Biochemist: The target is a DUF3597 domain-containing protein, and the design is an 89-residue minibinder.

Target sequence: MTDKQPNLGIDGYPRKKQDDEKISQDVLALFNTPSGQEVLKYLRSITIDVISGANISDNELRHLEGQRYLVALIIRRMNHATSIKSKDNE

Starting design: MSSSSSSKSELKAKLIKARSQLTELQIKILGKLDAGEPPSKEAVKAFIEYMEEAIELAKKLGSPASKFIAKAIARRGKEIEEQIKKIKS

Folding the sequences together gives this model.
Amino acid sequence: MTDKQPNLGIDGYPRKKQDDEKISQDVLALFNTPSGQEVLKYLRSITIDVISGANISDNELRHLEGQRYLVALIIRRMNHATSIKSKDNE
Amino acid sequence: MSSSSSSKSELKAKLIKARSQLTELQIKILGKLDAGEPPSKEAVKAFIEYMEEAIELAKKLGSPASKFIAKAIARRGKEIEEQIKKIKS
Repeated sequence: MTDKQPNLGIDGYPRKKQDDEKISQDVLALFNTPSGQEVLKYLRSITIDVISGANISDNELRHLEGQRYLVALIIRRMNHATSIKSKDNE
Repeated sequence: MSSSSSSKSELKAKLIKARSQLTELQIKILGKLDAGEPPSKEAVKAFIEYMEEAIELAKKLGSPASKFIAKAIARRGKEIEEQIKKIKS
């Protein structure tokens, strides 16, 4: 039937669970440093937190959407890795 | 409308603002779902309200980028709904 779920990673690509978790753990390890947190603040400030848009072109609006998605994916990966650590401490 | 250029700019700014709110809510909701936990009902309600606002703004704009954004938002809403059902089952 149609209820078989594809083995998709958080990014929507086919991935083994172990491989997907490894990516999240690597992302967390990188960004969970003081410099990583500063870089993340920077990336957020030019993507997710952007509110001005009165004069942007249609192409710029589309580029912003892609940039926003990528930065949100990084944050989602960090949260995913954090949830793995909580589960491992059972 | 002869002043539509100003109105179009205002619609773009509103769409970008709504999309920023959706991204914040998406992160909170998906964080709970990735952990196997139900997200707060308040966060889901807010996401739906901003999603409906963003889709309406995109319809008014009608540009290729606004159509792309509307489809991306709708797909994310469907993914969230599906993941919530998995936790309940």

How does the binder sit?

Structural biologist: Every structure here is a model, and every verdict on binding is a prediction, not a measurement. The binder's helix 1 runs from the target's loop around Ile51 to the helix bearing Arg68 and Arg76. Helix 3 lies against target Asp58, Leu61, Arg62 and Glu65.

Biochemist: The first trial is Arg76Val, in the binder's helix 3. Does binding go up, go down or stay flat?

Structural biologist: Up, by prediction. The binder's Arg76 sits near the target's own Arg76. Valine makes no lasting contact, but it removes that like charge, and binder Glu79 gains a salt bridge to the target arginine. Relieved repulsion probably explains the gain. This becomes the incumbent, the design to beat.

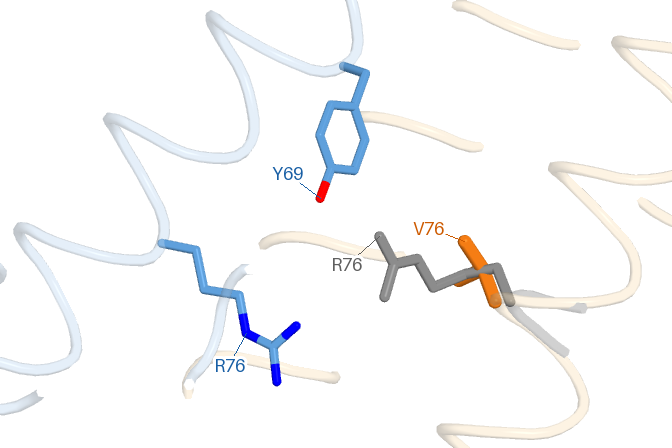
Arg76Val with target Tyr69 and Arg76, showing the old side chain in gray, the new one in orange and target residues in blue. These views use one predicted model apiece and draw its polar contacts as dashes; the text goes by what most predictions agree on, which may be fewer bonds.

Biochemist: Is Ile16Lys/Glu79Gln, in helices 1 and 3, likely to harm binding?

Structural biologist: Yes, likely very harmful, so the incumbent stays. Ile16 nestles among target Ile51, Gly53, Ile56 and Leu61, while Glu79 pairs with target Arg76. The variant yields no reliable model of the complex. A charge in a greasy patch or the loss of an ion pair could each be responsible.

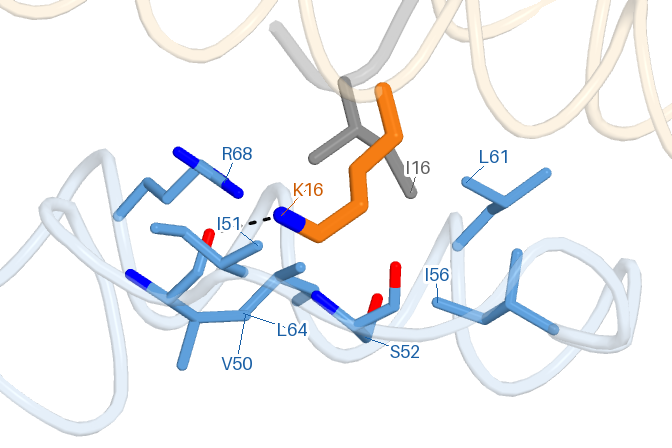
Ile16Lys among target Val50, Ile51, Ile56, Leu61, Leu64 and Arg68.

Biochemist: Does Ala35Ile, late in helix 1, reduce affinity?

Structural biologist: Yes, it reduces predicted affinity and is dropped. Alanine only grazes target Ser83 and Lys87, whereas isoleucine rests on Ser83. A bulky hydrophobic group may suit this polar edge poorly.

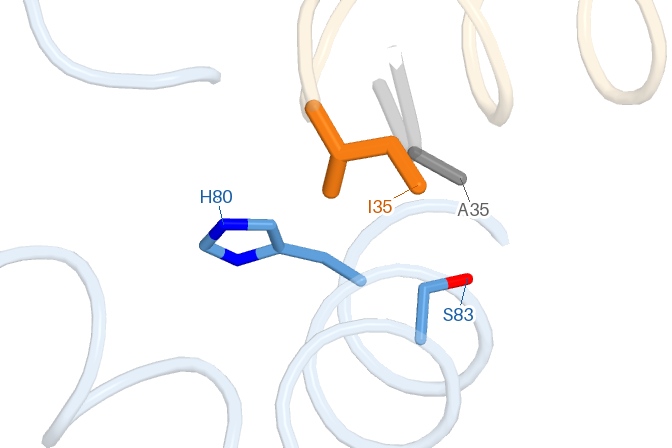
Ala35Ile beside target His80 and Ser83.

Biochemist: What does Gly31Ala, a turn earlier, do to complex formation?

Structural biologist: Complex formation is predicted to be favored, and this is the new incumbent. Glycine has no stable contact, but alanine's methyl reaches target Asn79. Binder Asp34 stops packing against target Arg76, though their salt bridge remains. Alanine probably fills a small gap and may also steady the helix.

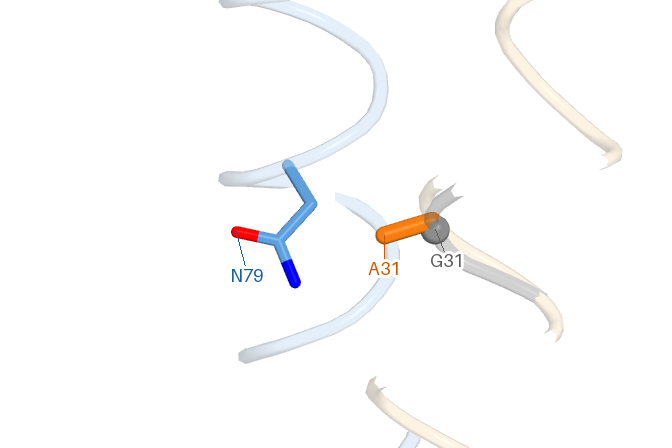
Gly31Ala beside target Asn79.

Biochemist: Should Lys17Glu/Phe68Arg, in helices 1 and 3, count as a downgrade?

Structural biologist: Yes, a large predicted downgrade, and we leave it behind. Lys17 lies against target Ile51, which glutamate hardly reaches. Phe68 covers target Arg62 and Glu65, whereas arginine loses Glu65 and brings a positive charge up to Arg62. Lost packing and repulsion are both plausible causes.

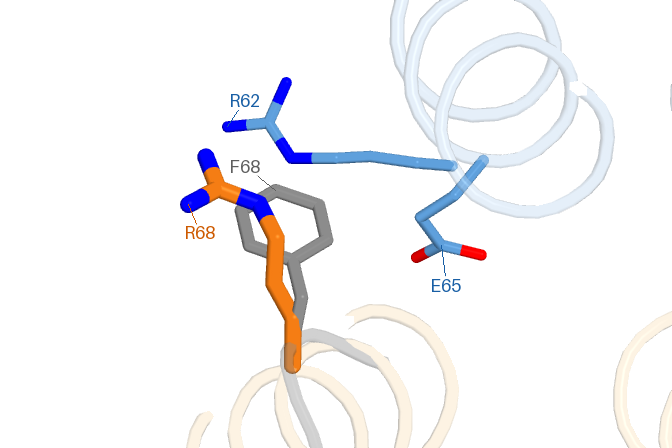
Phe68Arg beside target Arg62 and Glu65.

Biochemist: Is Ile16Val/Arg19Tyr, both in helix 1, a stronger binder?

Structural biologist: No, it's predicted to be much weaker, so the incumbent holds. Valine keeps target Ile51 but trades Val50, Gly53 and Leu61 for Ile56, Leu64 and a backbone hydrogen bond to Arg68. Tyr19 escapes the like charge of target Arg68, but only hydrogen-bonds and packs with Glu65, where arginine makes a salt bridge. The smaller side chain at 16 or the missing charge at 19 may be the cost.

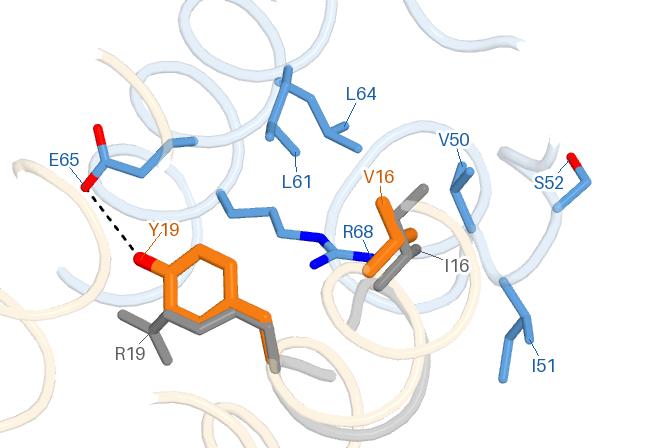
Ile16Val/Arg19Tyr with target Ile51, Leu61, Leu64, Glu65 and Arg68.

Biochemist: Which way does Glu24Pro/Phe68Tyr, in helices 1 and 3, move binding?

Structural biologist: Sharply down in the prediction, and it is discarded. Tyrosine keeps Phe68's contacts, but proline forfeits the salt bridge to target Arg44. Binder Lys12 gains a bridge to target Asp58, while Ser9 slips off target Ala54 and Ile16 off Val50 and Ile51. I suspect proline distorts helix 1, though its effect isn't isolated.

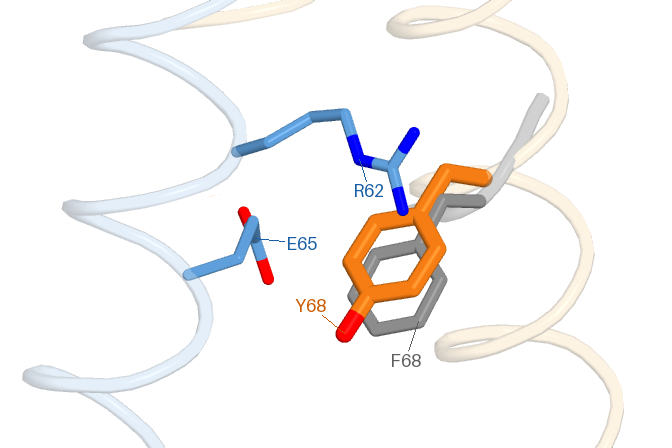
Phe68Tyr beside target Arg62 and Glu65.

Biochemist: Would Ser20Gly, midway along helix 1, be harmful?

Structural biologist: Yes, likely harmful, so serine stays. It hydrogen-bonds to the backbone of target Ile48, whereas glycine merely brushes Ile48 and Arg68. Losing that bond may matter in this design, even though binder Ile16 gains contact with target Leu64 and Ala35 a backbone hydrogen bond to Lys87.

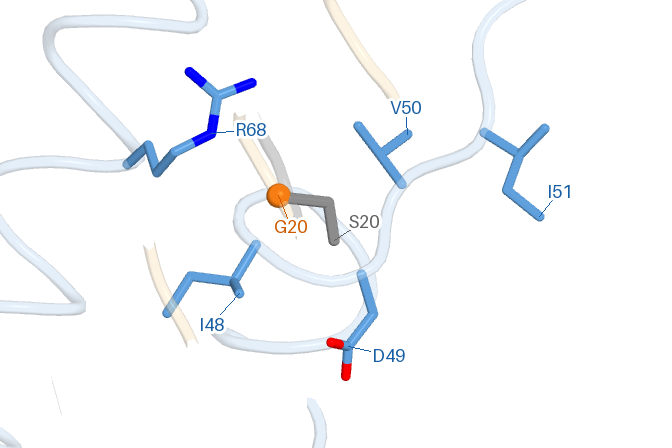
Ser20Gly near target Ile48, Asp49, Val50, Ile51 and Arg68.

Biochemist: Does Ser9Asn/Thr23Ile, both in helix 1, lower affinity?

Structural biologist: No, it raises predicted affinity and becomes the incumbent. Asn9 keeps serine's packing on target Ala54 and adds a hydrogen bond to its backbone. Ile23 meets target Ile48 and Arg68 as threonine does, with more nonpolar surface to offer. Binder Arg19 also leaves target Arg68, while Ile16 loses Val50, and the backbones of Ile16 and Ala35 bond to target Arg68 and Lys87, respectively. Neither replacement can take sole credit.

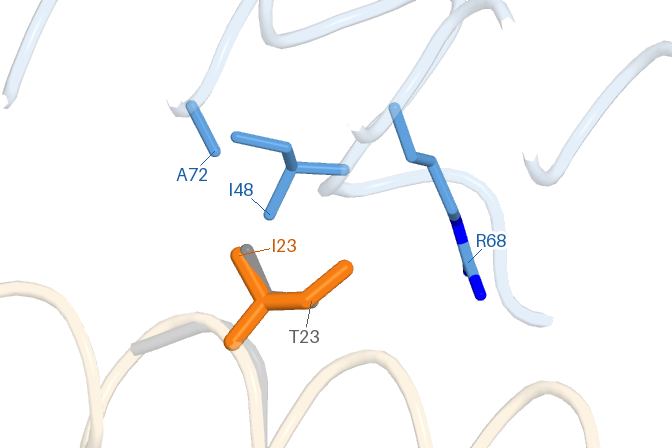
Thr23Ile beside target Ile48, Arg68 and Ala72.

Biochemist: How should Glu24Lys/Ile69Thr, in helices 1 and 3, affect complex formation?

Structural biologist: It is predicted to be disfavored, so neither is kept. Glu24 pairs with target Arg44 but sits near acidic Asp49. Lysine pairs with Asp49 instead and touches Ile48. Meanwhile, Ile69 packs against target Leu61 and Glu65, and threonine barely reaches Glu65. The new ion pair apparently can't repay the combined losses.

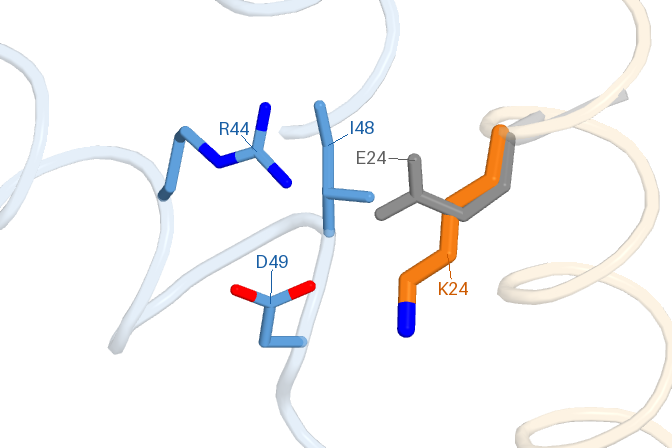
Glu24Lys with target Arg44, Ile48 and Asp49.

Biochemist: Is Ser63Ala/Pro64Tyr, where the loop enters helix 3, a step down from the incumbent?

Structural biologist: Yes, a predicted step down, and it isn't carried forward. Alanine lacks the hydroxyl with which Ser63 bonds to target Asp58. Proline only skims Asp58, and tyrosine does little more, grazing Asp58 and Arg62. The lost bond could be the reason, as could removing a proline that suits the start of a helix.

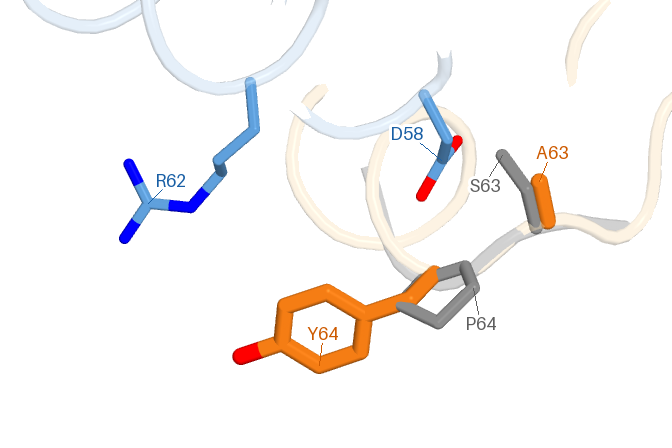
Ser63Ala/Pro64Tyr beside target Asp58 and Arg62.

Biochemist: Does Ile16Tyr/Ala65Tyr, in helices 1 and 3, bind more strongly?

Structural biologist: No, far more weakly by prediction, and the incumbent remains. Tyr16 gives up target Ile51 and Ile56 for Val50, Ser52 and Arg68. Tyr65 keeps alanine's contacts with target Asp58 and Leu61, loses Arg62 and hydrogen-bonds to Glu65. Binder Ile69 also loses target Leu61. Despite new contacts, the rings may be too large for these close-fitting sites.

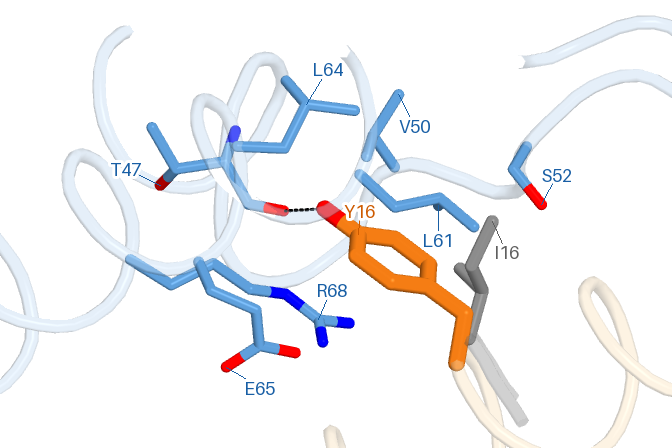
Ile16Tyr among target Val50, Ser52, Leu61, Leu64, Glu65 and Arg68.

Biochemist: Up, down or flat for Glu24Asp, in helix 1?

Structural biologist: Flat, as modeled, so glutamate stays. The shorter aspartate still pairs with target Arg44 and still lies near Asp49. Either acid seems to serve.

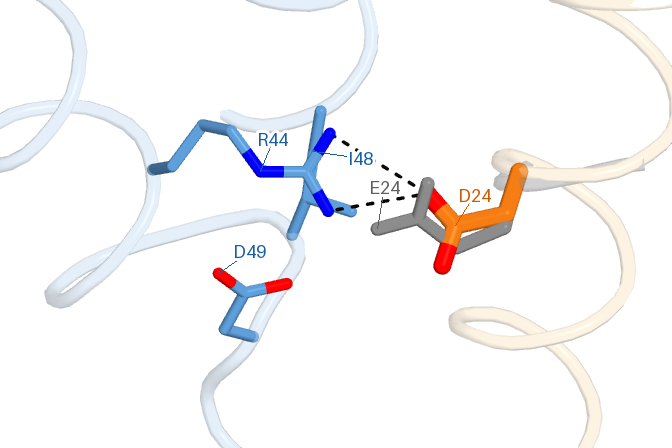
Glu24Asp with target Arg44, Ile48 and Asp49.

Biochemist: Is Ser63Thr, in the loop before helix 3, likely to do harm?

Structural biologist: No, likely neutral, and the incumbent is unchanged. Threonine preserves the hydrogen bond to target Asp58 and adds packing there, with no evident benefit. The shared hydroxyl is probably what counts.

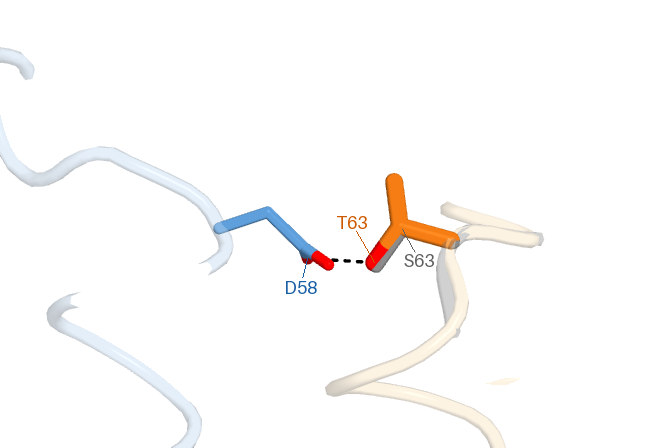
Ser63Thr beside target Asp58.

Biochemist: Does Lys59Glu, in helix 2, cost any affinity?

Structural biologist: No, predicted affinity stays about where it is, and we keep lysine. Neither side chain makes a lasting contact with the target, which probably explains why the charge reversal is tolerated.

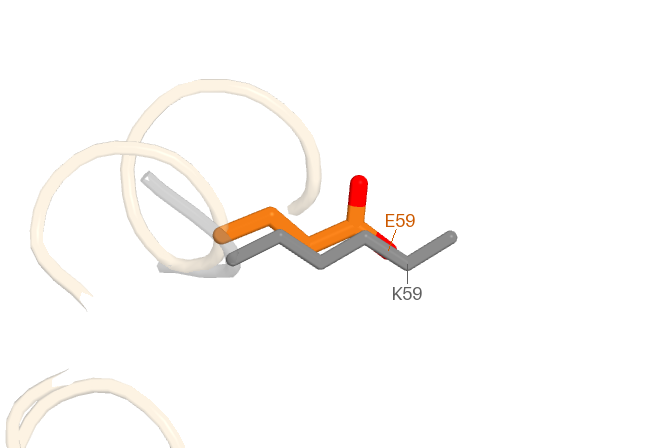
Lys59Glu, with no target residue close enough to draw.

Biochemist: What does Ser20Gly do to complex formation in the present incumbent?

Structural biologist: This time it is predicted to leave it essentially unaffected, and serine is retained. The bond to target Ile48 disappears again, while binder Ile27 gains contact with target Ala72. The design now carries Asn9 and Ile23, so the value of that bond may depend on its surroundings.

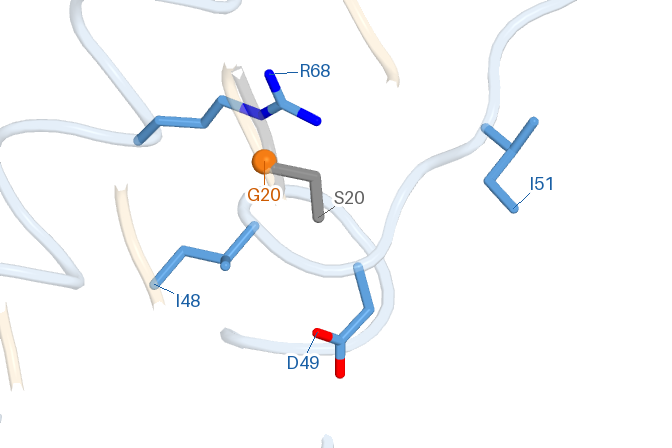
Ser20Gly near target Ile48, Asp49, Ile51 and Arg68.

Biochemist: Should we consider Asp34Ala, late in helix 1, a downgrade?

Structural biologist: Yes, a steep one in the prediction, so aspartate stays. Its salt bridge to target Arg76 gives way to a backbone hydrogen bond with Ser83, and binder Ala35 loses its bond to target Lys87. The ion pair appears to anchor this end of the helix.

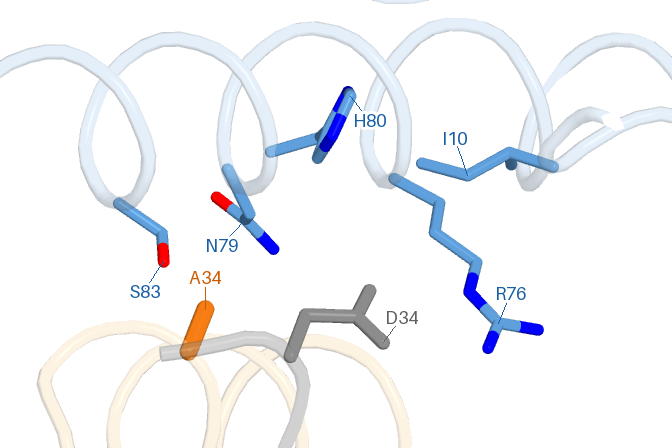
Asp34Ala with target Ile10, Arg76, Asn79, His80 and Ser83.

Biochemist: Is Ala31Val, in helix 1, a stronger binder?

Structural biologist: No, it's expected to be much weaker and is set aside. Both residues touch target Asn79, so the contacts alone don't explain it. Perhaps the space fits a methyl but not a branched side chain, and valine is also less comfortable in a helix.

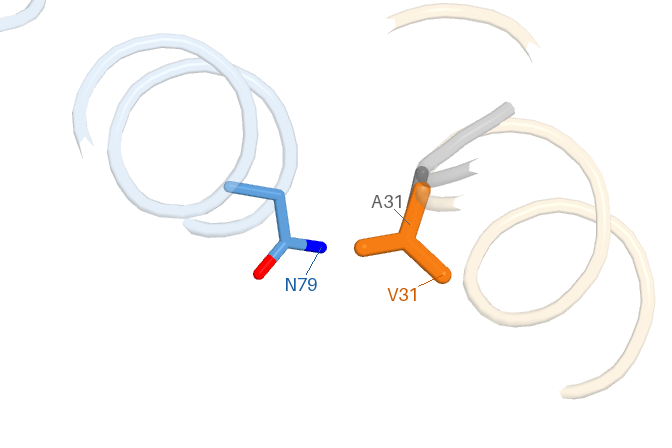
Ala31Val beside target Asn79.

Biochemist: Which design comes out best overall?

Structural biologist: The one carrying Ser9Asn/Thr23Ile/Gly31Ala/Arg76Val. It is predicted to bind far better than the start, and its interface is modeled with confidence.

Final design: MSSSSSSKNELKAKLIKARSQLIELQIKILAKLDAGEPPSKEAVKAFIEYMEEAIELAKKLGSPASKFIAKAIARVGKEIEEQIKKIKS

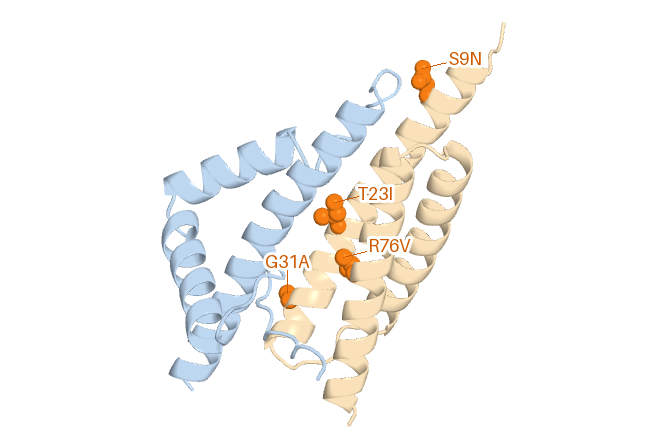
The whole final complex, with the target pale blue, the binder pale orange and side chains that differ from the start as orange spheres.

Biochemist: So what does this target want from a binder?

Structural biologist: The predictions favor acids around the target's Arg76, supplied by binder Asp34 and Glu79, with uncharged valine in place of arginine at binder position 76. At 31 they favor alanine over both glycine and valine, and at 35 alanine over isoleucine. Asn9 and Ile23 are favored as a pair.

The modeled hydrophobic core sets binder Ile16 against target Ile51, Ile56, Leu61 and Leu64, with Ala65, Phe68 and Ile69 covering the stretch from target Leu61 to Glu65. Around it, the predictions support Arg19 facing target Glu65, either acid at 24 facing Arg44, and serine or threonine at 63 facing Asp58. Replacements in the core and at 19, and the losses at 24 and 63, all come in pairs, so those individual preferences are less certain. Ser20 helps in only one of two backgrounds, and position 59 tolerates either charge.

The predictions argue against removing Asp34, facing the target's arginines with positive charge and crowding the small alanine sites. More tentatively, they warn against putting proline inside helix 1 or changing the size or charge of Ile16.